Biochemist: The target is an acyl carrier protein from Micromonospora, or possibly one domain of it, and the binder is a nanobody.

Target sequence: MTDNTRWPPGFEALLRRYLTIDEGAELTPEMALAEHGLDSMATVSLLLDLESEYAVTIPDDRLMDFVTTDVGGLWKMLADAGATPSVARDGGGMSR

Starting nanobody: EVQLVESGGGLVQAGGSLRLSCVASGITSGLVIAAWYRQPPGNERDWVATISPRRINYADSVKGRFTVSRDNAKNTLYLQMNSLEPEDTATYYCWDFPNNIWGQGTLVTVSS

This is the structural model for those sequences.
């Protein structure tokens, strides 16, 4: 786990593949997805990658929230859909 | 410039049918993930139906009566509305998920 316990490290790594964030800058829950480089094609890919990674489906009536949210809200949306931080995650010393 | 234009609204008697269209322009990927919403007079905008490559889903209130479809060659999303009820009266909006854009809406009035 990173020192930010709101989301698992894999979530942050996945988001950094899609968002434009300065090198070394921390990913904060207040960062709006739309303000950090997420174009229309990337938005679809991000949705599909998140659903695949966490084995969840974002409800169709929440997709508008998906496009308007920030990083913290995105994780909460995934968690509400059933995503959990891995308890048995093989993430190099992240056993807890 | 990405634009969505709805059409096909009008006045219809309860039990009747209407077919709404949403024509998209300027969307290079086409309408890959798109939805219909509606806003009843004096109320919030409610989700109606979504179409995506993998699934089509409907709000419970319209399931079995409404059918969404698309024609990718025409960049057009459709909403076939059957067995209309006065409660279906609303302005209907087309929404494109990737671009987060709305059309201007088309009014459907269902009289009893």
């Amino acid at each position: 786990m990173t020192d930010n316990t709101r989301w698992p490290p894999g979530f942050e790594a996945l988001l950094r593949r899609y968002l434009t964030i300065d090198e070394g800058a921390e990913l904060t829950p207040e960062m709006a997805l739309a303000e950090h480089g997420l174009d229309s094609m990337a938005t679809v890919s991000l949705l599909l990658d998140l659903e695949s990674e966490y084995a969840v489906t974002i409800p169709d009536d929440r997709l508008m929230d998906f496009v308007t949210t920030d990083v913290g809200g995105l994780w909460k949306m995934l968690a509400d859909a059933g995503a959990t931080p891995s308890v048995a995650r093989d993430g190099g010393g992240m056993s807890r | 410039e990405v634009q969505l234009v709805e059409s096909g609204g009008g006045l219809v008697q309860a039990g009747g049918s209407l077919r709404l269209s949403c024509v998209a322009s300027g969307i290079t990927s086409g309408l890959v993930i798109a939805a219909w919403y509606r806003q009843p007079p004096g109320n919030e905008r409610d989700w109606v139906a979504t179409i995506s490559p993998r699934r089509i889903n409907y709000a419970d209130s319209v399931k079995g009566r409404f059918t969404v479809s698309r024609d990718n060659a025409k960049n057009t999303l459709y909403l076939q509305m059957n067995s209309l009820e006065p409660e279906d009266t609303a302005t209907y909006y087309c929404w494109d998920f990737p671009n987060n854009i709305w059309g201007q809406g088309t009014l459907v009035t269902v009289s009893s």

What does the site look like?

Structural biologist: It is mostly helical. The target's M41, V44, L47, L48, L63, M64, F66 and V67 form a hydrophobic surface, accompanied by polar S40 and T43 and acidic E51, D60 and D61. Residues are numbered sequentially along each chain, without an antibody numbering scheme. Every structure and effect here is a computed prediction, with nothing measured in a lab.

Biochemist: Each round mutates the parent, meaning the best design so far. What happens with the nanobody mutations N57L and P98I?

Structural biologist: Predicted affinity decreases sharply. In the parent, N57 in CDR2 hydrogen-bonds to the target's D60, while P98 in CDR3 rests against its S40 and V44. Leucine's side chain cannot make that hydrogen bond, but the variant has no reliable pose, and either mutation could be responsible.

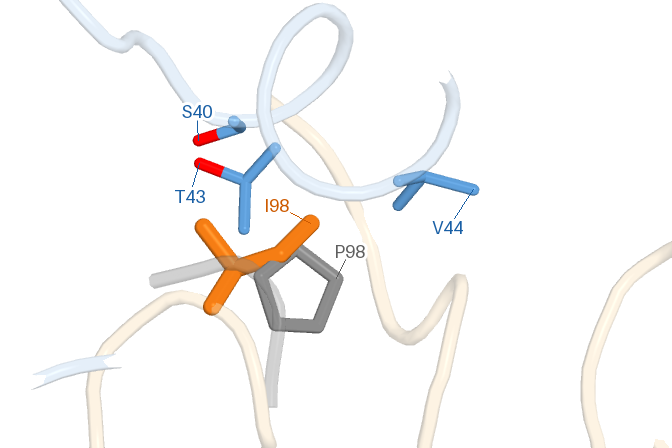
P98I is shown near target S40, T43 and V44, with the old side chain gray, the new one orange and the target's residues blue. Dashes in these pictures mark polar contacts in a single prediction; a bond that most other predictions lack is treated as absent in the text.

Biochemist: What about T50K, in CDR2?

Structural biologist: It decreases predicted affinity. Threonine lies against target D60; lysine keeps that contact, adds a salt bridge to it and reaches target L63. However, the binder's N57 loses its hydrogen bond to D60, and its W95 loses contact with target V67. The longer side chain may disrupt more than it adds.

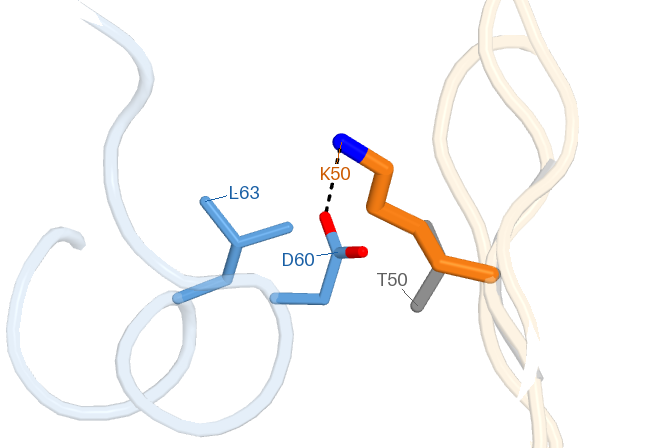
T50K is shown with target D60 and L63, with the old binder laid onto the new pose.

Biochemist: And R54L together with F97K?

Structural biologist: There is a large decrease in predicted affinity. R54 in CDR2 forms a salt bridge with target E51, and F97 in CDR3 nestles among target T43, V44, L47, L63, F66 and V67. The variant cannot be placed with confidence, but removing a charge pair and putting a charge into a mostly nonpolar patch are both plausible costs.

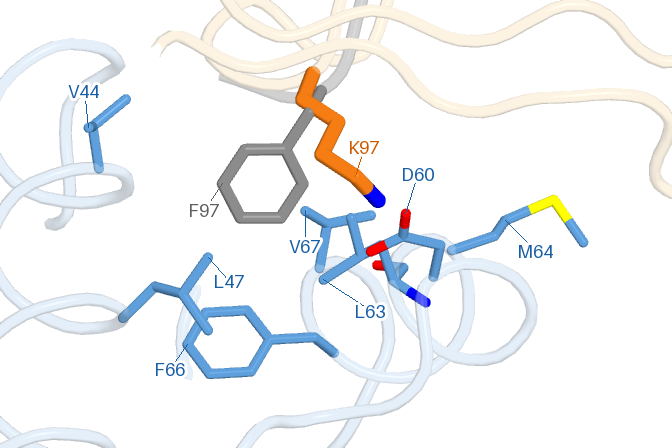
F97K is laid onto the parent's pose, among target residues including V44, L47, L63, F66 and V67.

Biochemist: How do N57R and F97T fare?

Structural biologist: Predicted affinity decreases steeply, and no dependable pose emerges. Arginine could in principle pair with target D60, but it replaces an asparagine already hydrogen-bonded there. Threonine offers much less nonpolar surface than phenylalanine to the patch around target L47 and L63. Their effects cannot be separated.

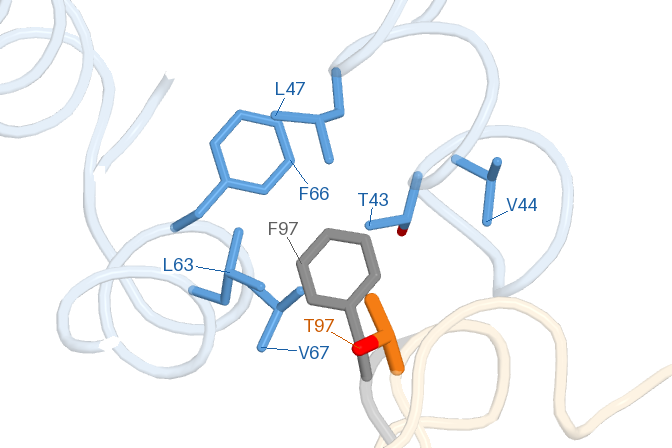
F97T appears with target T43, V44, L47, L63, F66 and V67.

Biochemist: What does F97Q do alone?

Structural biologist: It greatly decreases predicted affinity, leaving the binding arrangement uncertain. This time the loss belongs to binder position 97. A polar amide is probably a poor substitute for the ring against target L47, L63 and V67, whose side chains offer it no hydrogen bonds.

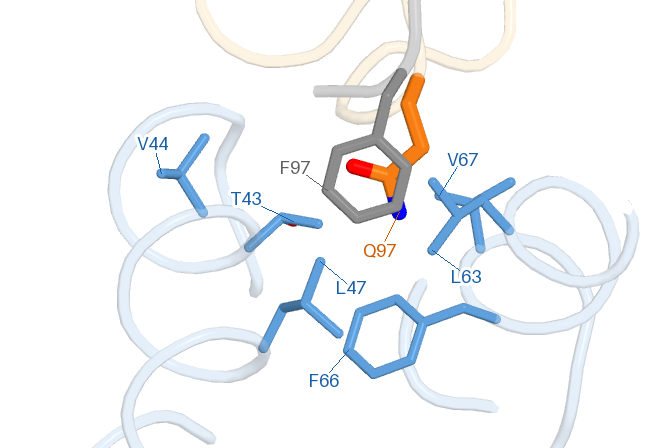
F97Q is drawn beside target T43, V44, L47, L63, F66 and V67.

Biochemist: Suppose I33F, in CDR1, comes with P98L?

Structural biologist: Predicted affinity decreases. The parent's I33 only grazes target V44, L47 and L63, and its P98 meets target S40 and V44. Both replacements are bulkier, so crowding is possible, though there is no trustworthy pose to show it.

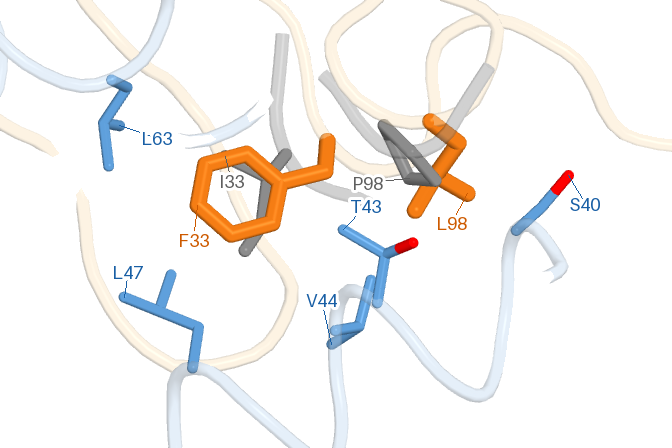
P98L and I33F are shown with target S40, T43, V44, L47 and L63.

Biochemist: What comes of R54K with F97P?

Structural biologist: A large decrease in predicted affinity, without a settled pose. Lysine retains the positive charge that pairs with target E51, though with shorter reach. Proline removes the aromatic ring from the hydrophobic patch and constrains the backbone. Given F97Q, I suspect position 97, but this pair does not isolate it.

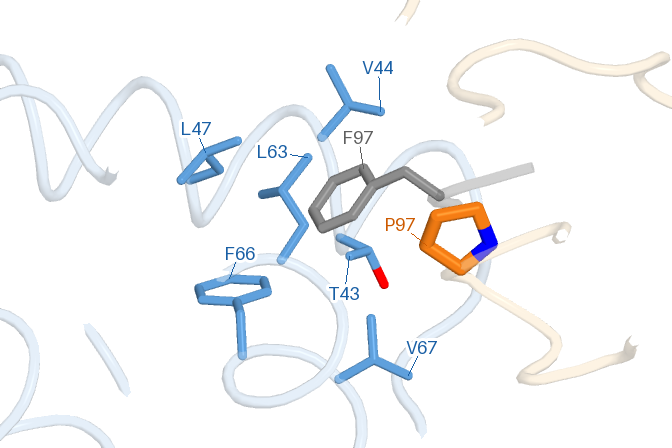
F97P appears among target T43, V44, L47, L63, F66 and V67.

Biochemist: And V32I with P98A?

Structural biologist: Predicted affinity increases, and this variant replaces the starting design as the parent. V32 in CDR1 has no consistent target contact, whereas the larger isoleucine reaches target M41, which the binder's S29 now touches too. Alanine keeps proline's contact with target S40 but gives up V44. The new packing on methionine may help, although the credit goes to the pair.

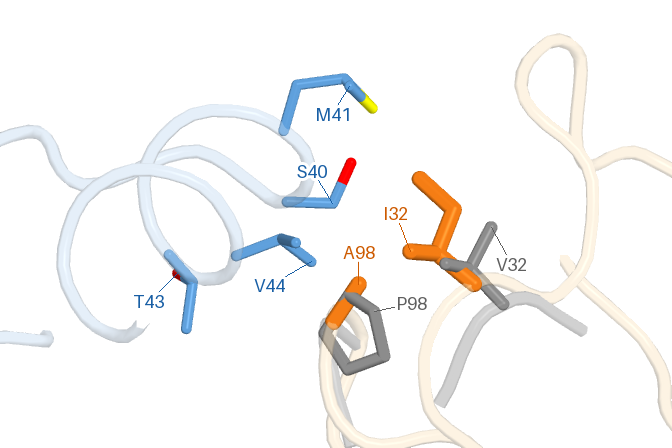
P98A and V32I are drawn with target S40, M41, T43 and V44.

Biochemist: How does that parent respond to R54Y and A98E?

Structural biologist: Its predicted affinity decreases. Here R54 lies against target L48 as well as pairing with E51; tyrosine keeps only the L48 contact. Glutamate touches target V44 in addition to S40, while the binder's S29 loses target M41. Removing a positive charge and adding a negative one probably suits this acidic site poorly.

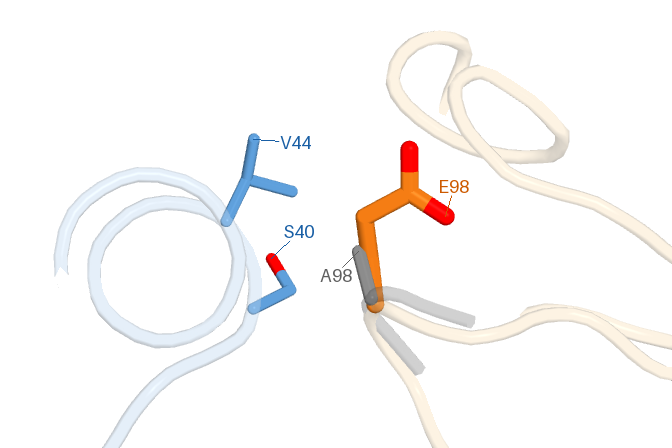
A98E is shown beside target S40 and V44.

Biochemist: What about R55I in CDR2 with N99K in CDR3?

Structural biologist: Together they decrease predicted affinity sharply. The parent's R55 makes salt bridges with target E51 and D60 and a hydrogen bond to the backbone of I58. Isoleucine makes no lasting contact, and the binder's R54 loses target L48. Lysine settles against target S40, which asparagine only brushes. The CDR2 losses may matter, but neither mutation is tested alone.

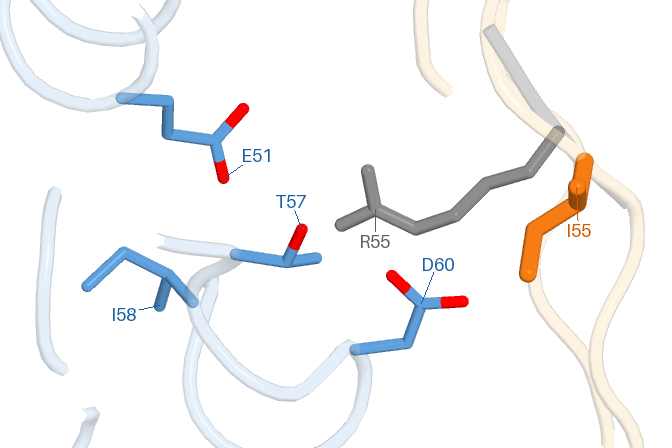
R55I appears with target E51, T57, I58 and D60.

Biochemist: What is the effect of F97L?

Structural biologist: Predicted affinity is about unchanged, so the parent keeps phenylalanine. Leucine holds on to target L63 and V67 while losing T43, V44, L47 and F66. Apparently an aromatic ring is not essential in this parent, and a suitably shaped aliphatic side chain can serve.

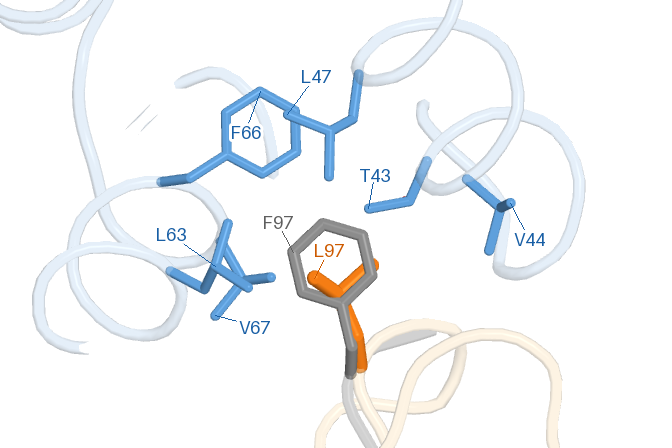
F97L is drawn with target T43, V44, L47, L63, F66 and V67.

Biochemist: And S29T in CDR1 with P53D in CDR2?

Structural biologist: They increase predicted affinity, and both are carried forward. Threonine touches target M41 just as serine does, and neither proline nor aspartate at binder position 53 has a persistent target contact. The contacts do not explain this gain.

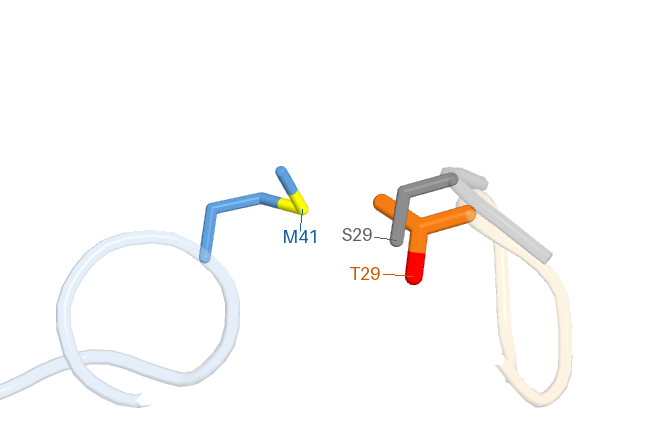
S29T is shown next to target M41.

Biochemist: What follows from F97P with N100I, both in CDR3?

Structural biologist: Predicted affinity decreases greatly. In the parent, both residues touch target V67, with F97 also covering the neighbouring hydrophobic patch. The variant has no reliable placement. Proline may again fit that patch or the loop poorly, but it again comes with another mutation.

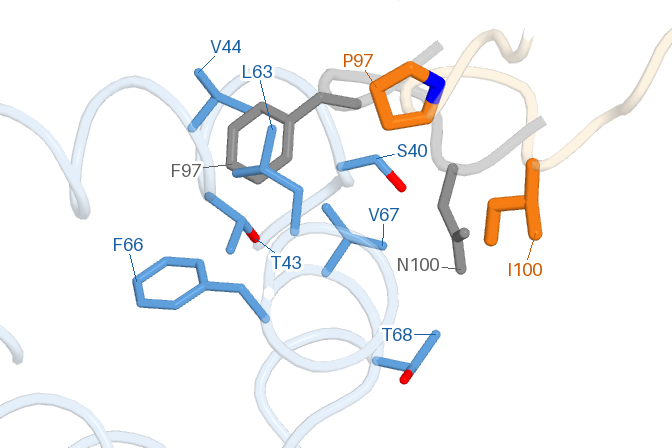
F97P and N100I appear with target S40, T43, V44, L63, F66, V67 and T68.

Biochemist: How about F97I by itself?

Structural biologist: The decrease in predicted affinity is large. Of the ring's partners, isoleucine retains only target L63 and V67, and the binder's R55 gains a contact with target T57. Leucine keeps the same partners without that penalty, so contacts alone do not explain it. Isoleucine's branching next to the backbone may fit poorly, though the two rounds also have different parents.

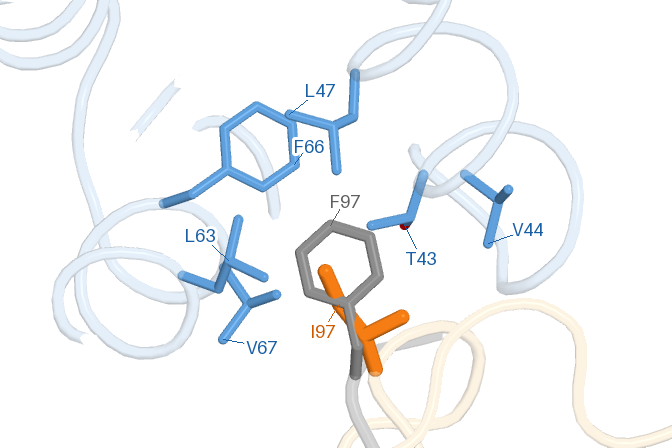
F97I is shown among target T43, V44, L47, L63, F66 and V67.

Biochemist: What does N99R do?

Structural biologist: It leaves predicted affinity essentially level and is not kept. Arginine, like asparagine, only skims target S40, so the added charge seems to find no partner.

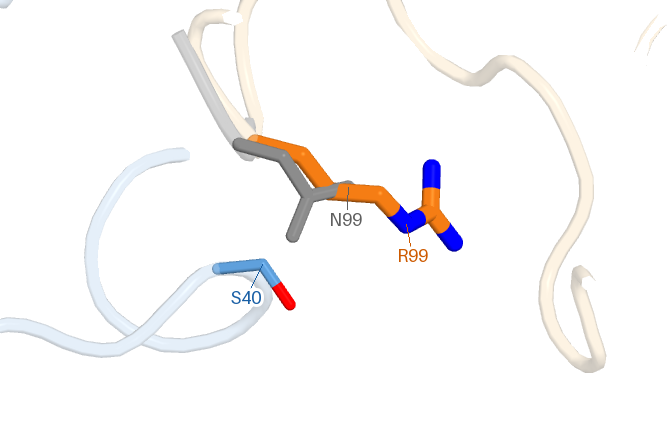
N99R is drawn near target S40.

Biochemist: And R55G?

Structural biologist: Predicted affinity increases, and glycine joins the parent. It gives up arginine's links to target E51, D60 and I58, but the binder's neighbouring R54 takes over. While still pairing with E51, R54 gains a salt bridge to D60, a hydrogen bond to the I58 backbone and packing against target L47. Glycine plausibly supplies the room or backbone freedom for one arginine to sit better than two.

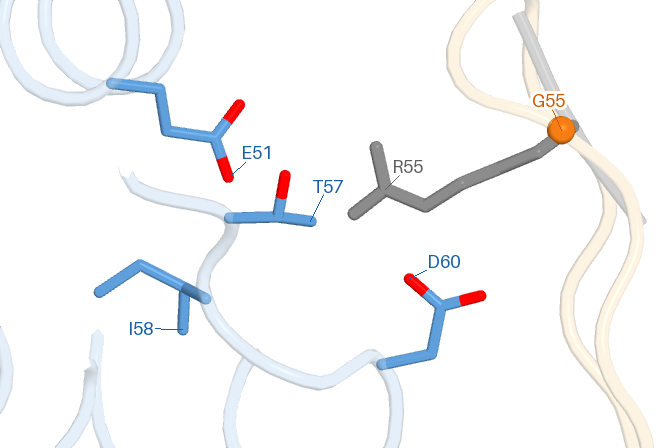
R55G appears beside target E51, T57, I58 and D60.

Biochemist: What happens with I32P and G55R?

Structural biologist: This pair decreases predicted affinity. The parent's I32 touches target M41 and V44, and proline keeps only V44. The restored R55 reclaims target E51, D60 and I58, while the binder's R54 loses its newly gained contacts. Undoing the previous round probably contributes, and proline's share is unknown.

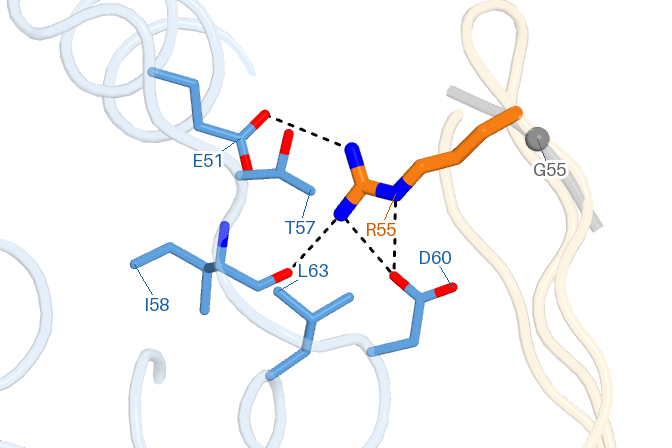
G55R is shown with target E51, T57, I58, D60 and L63.

Biochemist: How do R54I and N100Y fare?

Structural biologist: Predicted affinity decreases steeply, with no convincing pose. The parent's R54 lies along target L47, L48 and L63 while bonding to E51, D60 and the I58 backbone. Isoleucine cannot supply those polar interactions. Tyrosine also adds bulk where the binder's N100 meets target V67, so both could contribute.

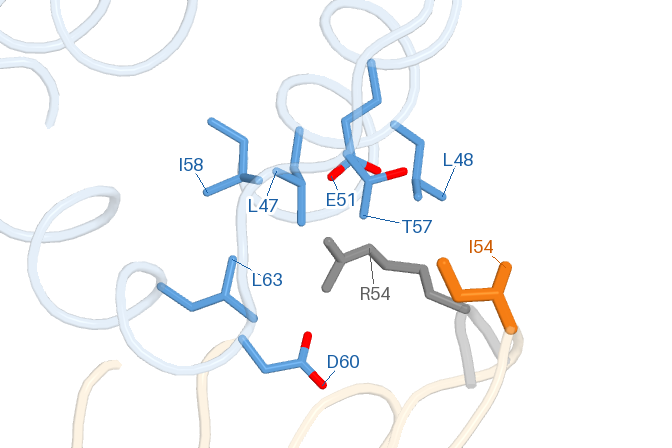
R54I is laid onto the parent's pose beside target L47, L48, E51, T57, I58, D60 and L63.

Biochemist: And F97L combined with A98L?

Structural biologist: They bring a large decrease in predicted affinity. L97 again keeps only target L63 and V67. Where alanine touches just target S40, L98 adds M41, V44 and a backbone hydrogen bond to S40, but the binder's N100 loses target V67. Since F97L is neutral in an earlier parent, bulk at 98, alone or with L97, may shift CDR3 unfavorably despite the added contacts.

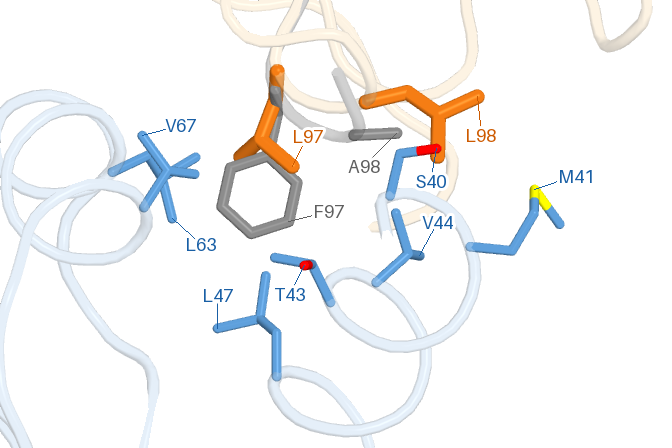
F97L and A98L are drawn with target S40, M41, T43, V44, L47, L63 and V67.

Biochemist: Which design is best overall?

Structural biologist: The one carrying S29T, V32I, P53D, R55G and P98A. Its predicted affinity is far higher than the starting nanobody's, and its interface is modelled with confidence.

Final sequence: EVQLVESGGGLVQAGGSLRLSCVASGITTGLIIAAWYRQPPGNERDWVATISDRGINYADSVKGRFTVSRDNAKNTLYLQMNSLEPEDTATYYCWDFANNIWGQGTLVTVSS

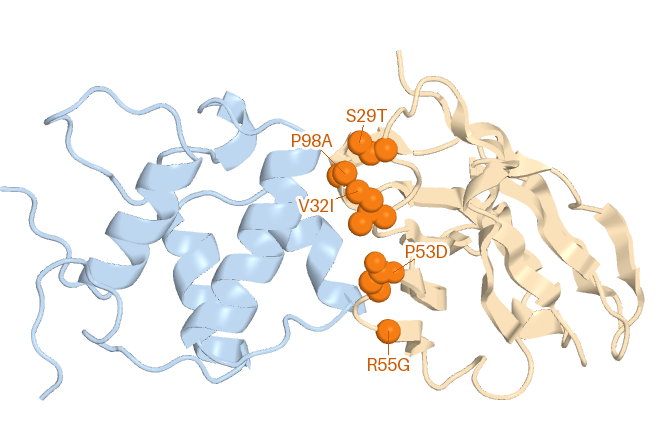
The whole final complex is shown with the target pale blue, the binder pale orange and the side chains that differ from the start as orange spheres.

Biochemist: So what does this target want from a binder?

Structural biologist: The predictions favor a well-shaped hydrophobic side chain at binder position 97, against target L63 and V67 and their neighbours. Phenylalanine serves, as does leucine in one parent. They also favor arginine at binder position 54, reaching target E51, D60 and the I58 backbone, with glycine beside it at 55.

Around these, the binder's N57 hydrogen-bonds to target D60, its T50 touches the same residue, and its N100 meets target V67. Binder W47 covers target D60 and D61, while W95 and W102 lie around target M64, though no round tests these tryptophans. Binder T29 and I32 against target M41, and the small A98 against target S40, are favored too, but each arrives in a paired mutation, as does D53.

The predictions argue against glutamine or isoleucine at binder position 97 and lysine at 50. With less certainty, because the mutations come in pairs, they disfavor lysine, threonine or proline at 97, larger residues at 98, and replacing R54, N57 or N100. An added contact or salt bridge does not ensure higher predicted affinity, so check what the neighbouring residues gain or lose along with it.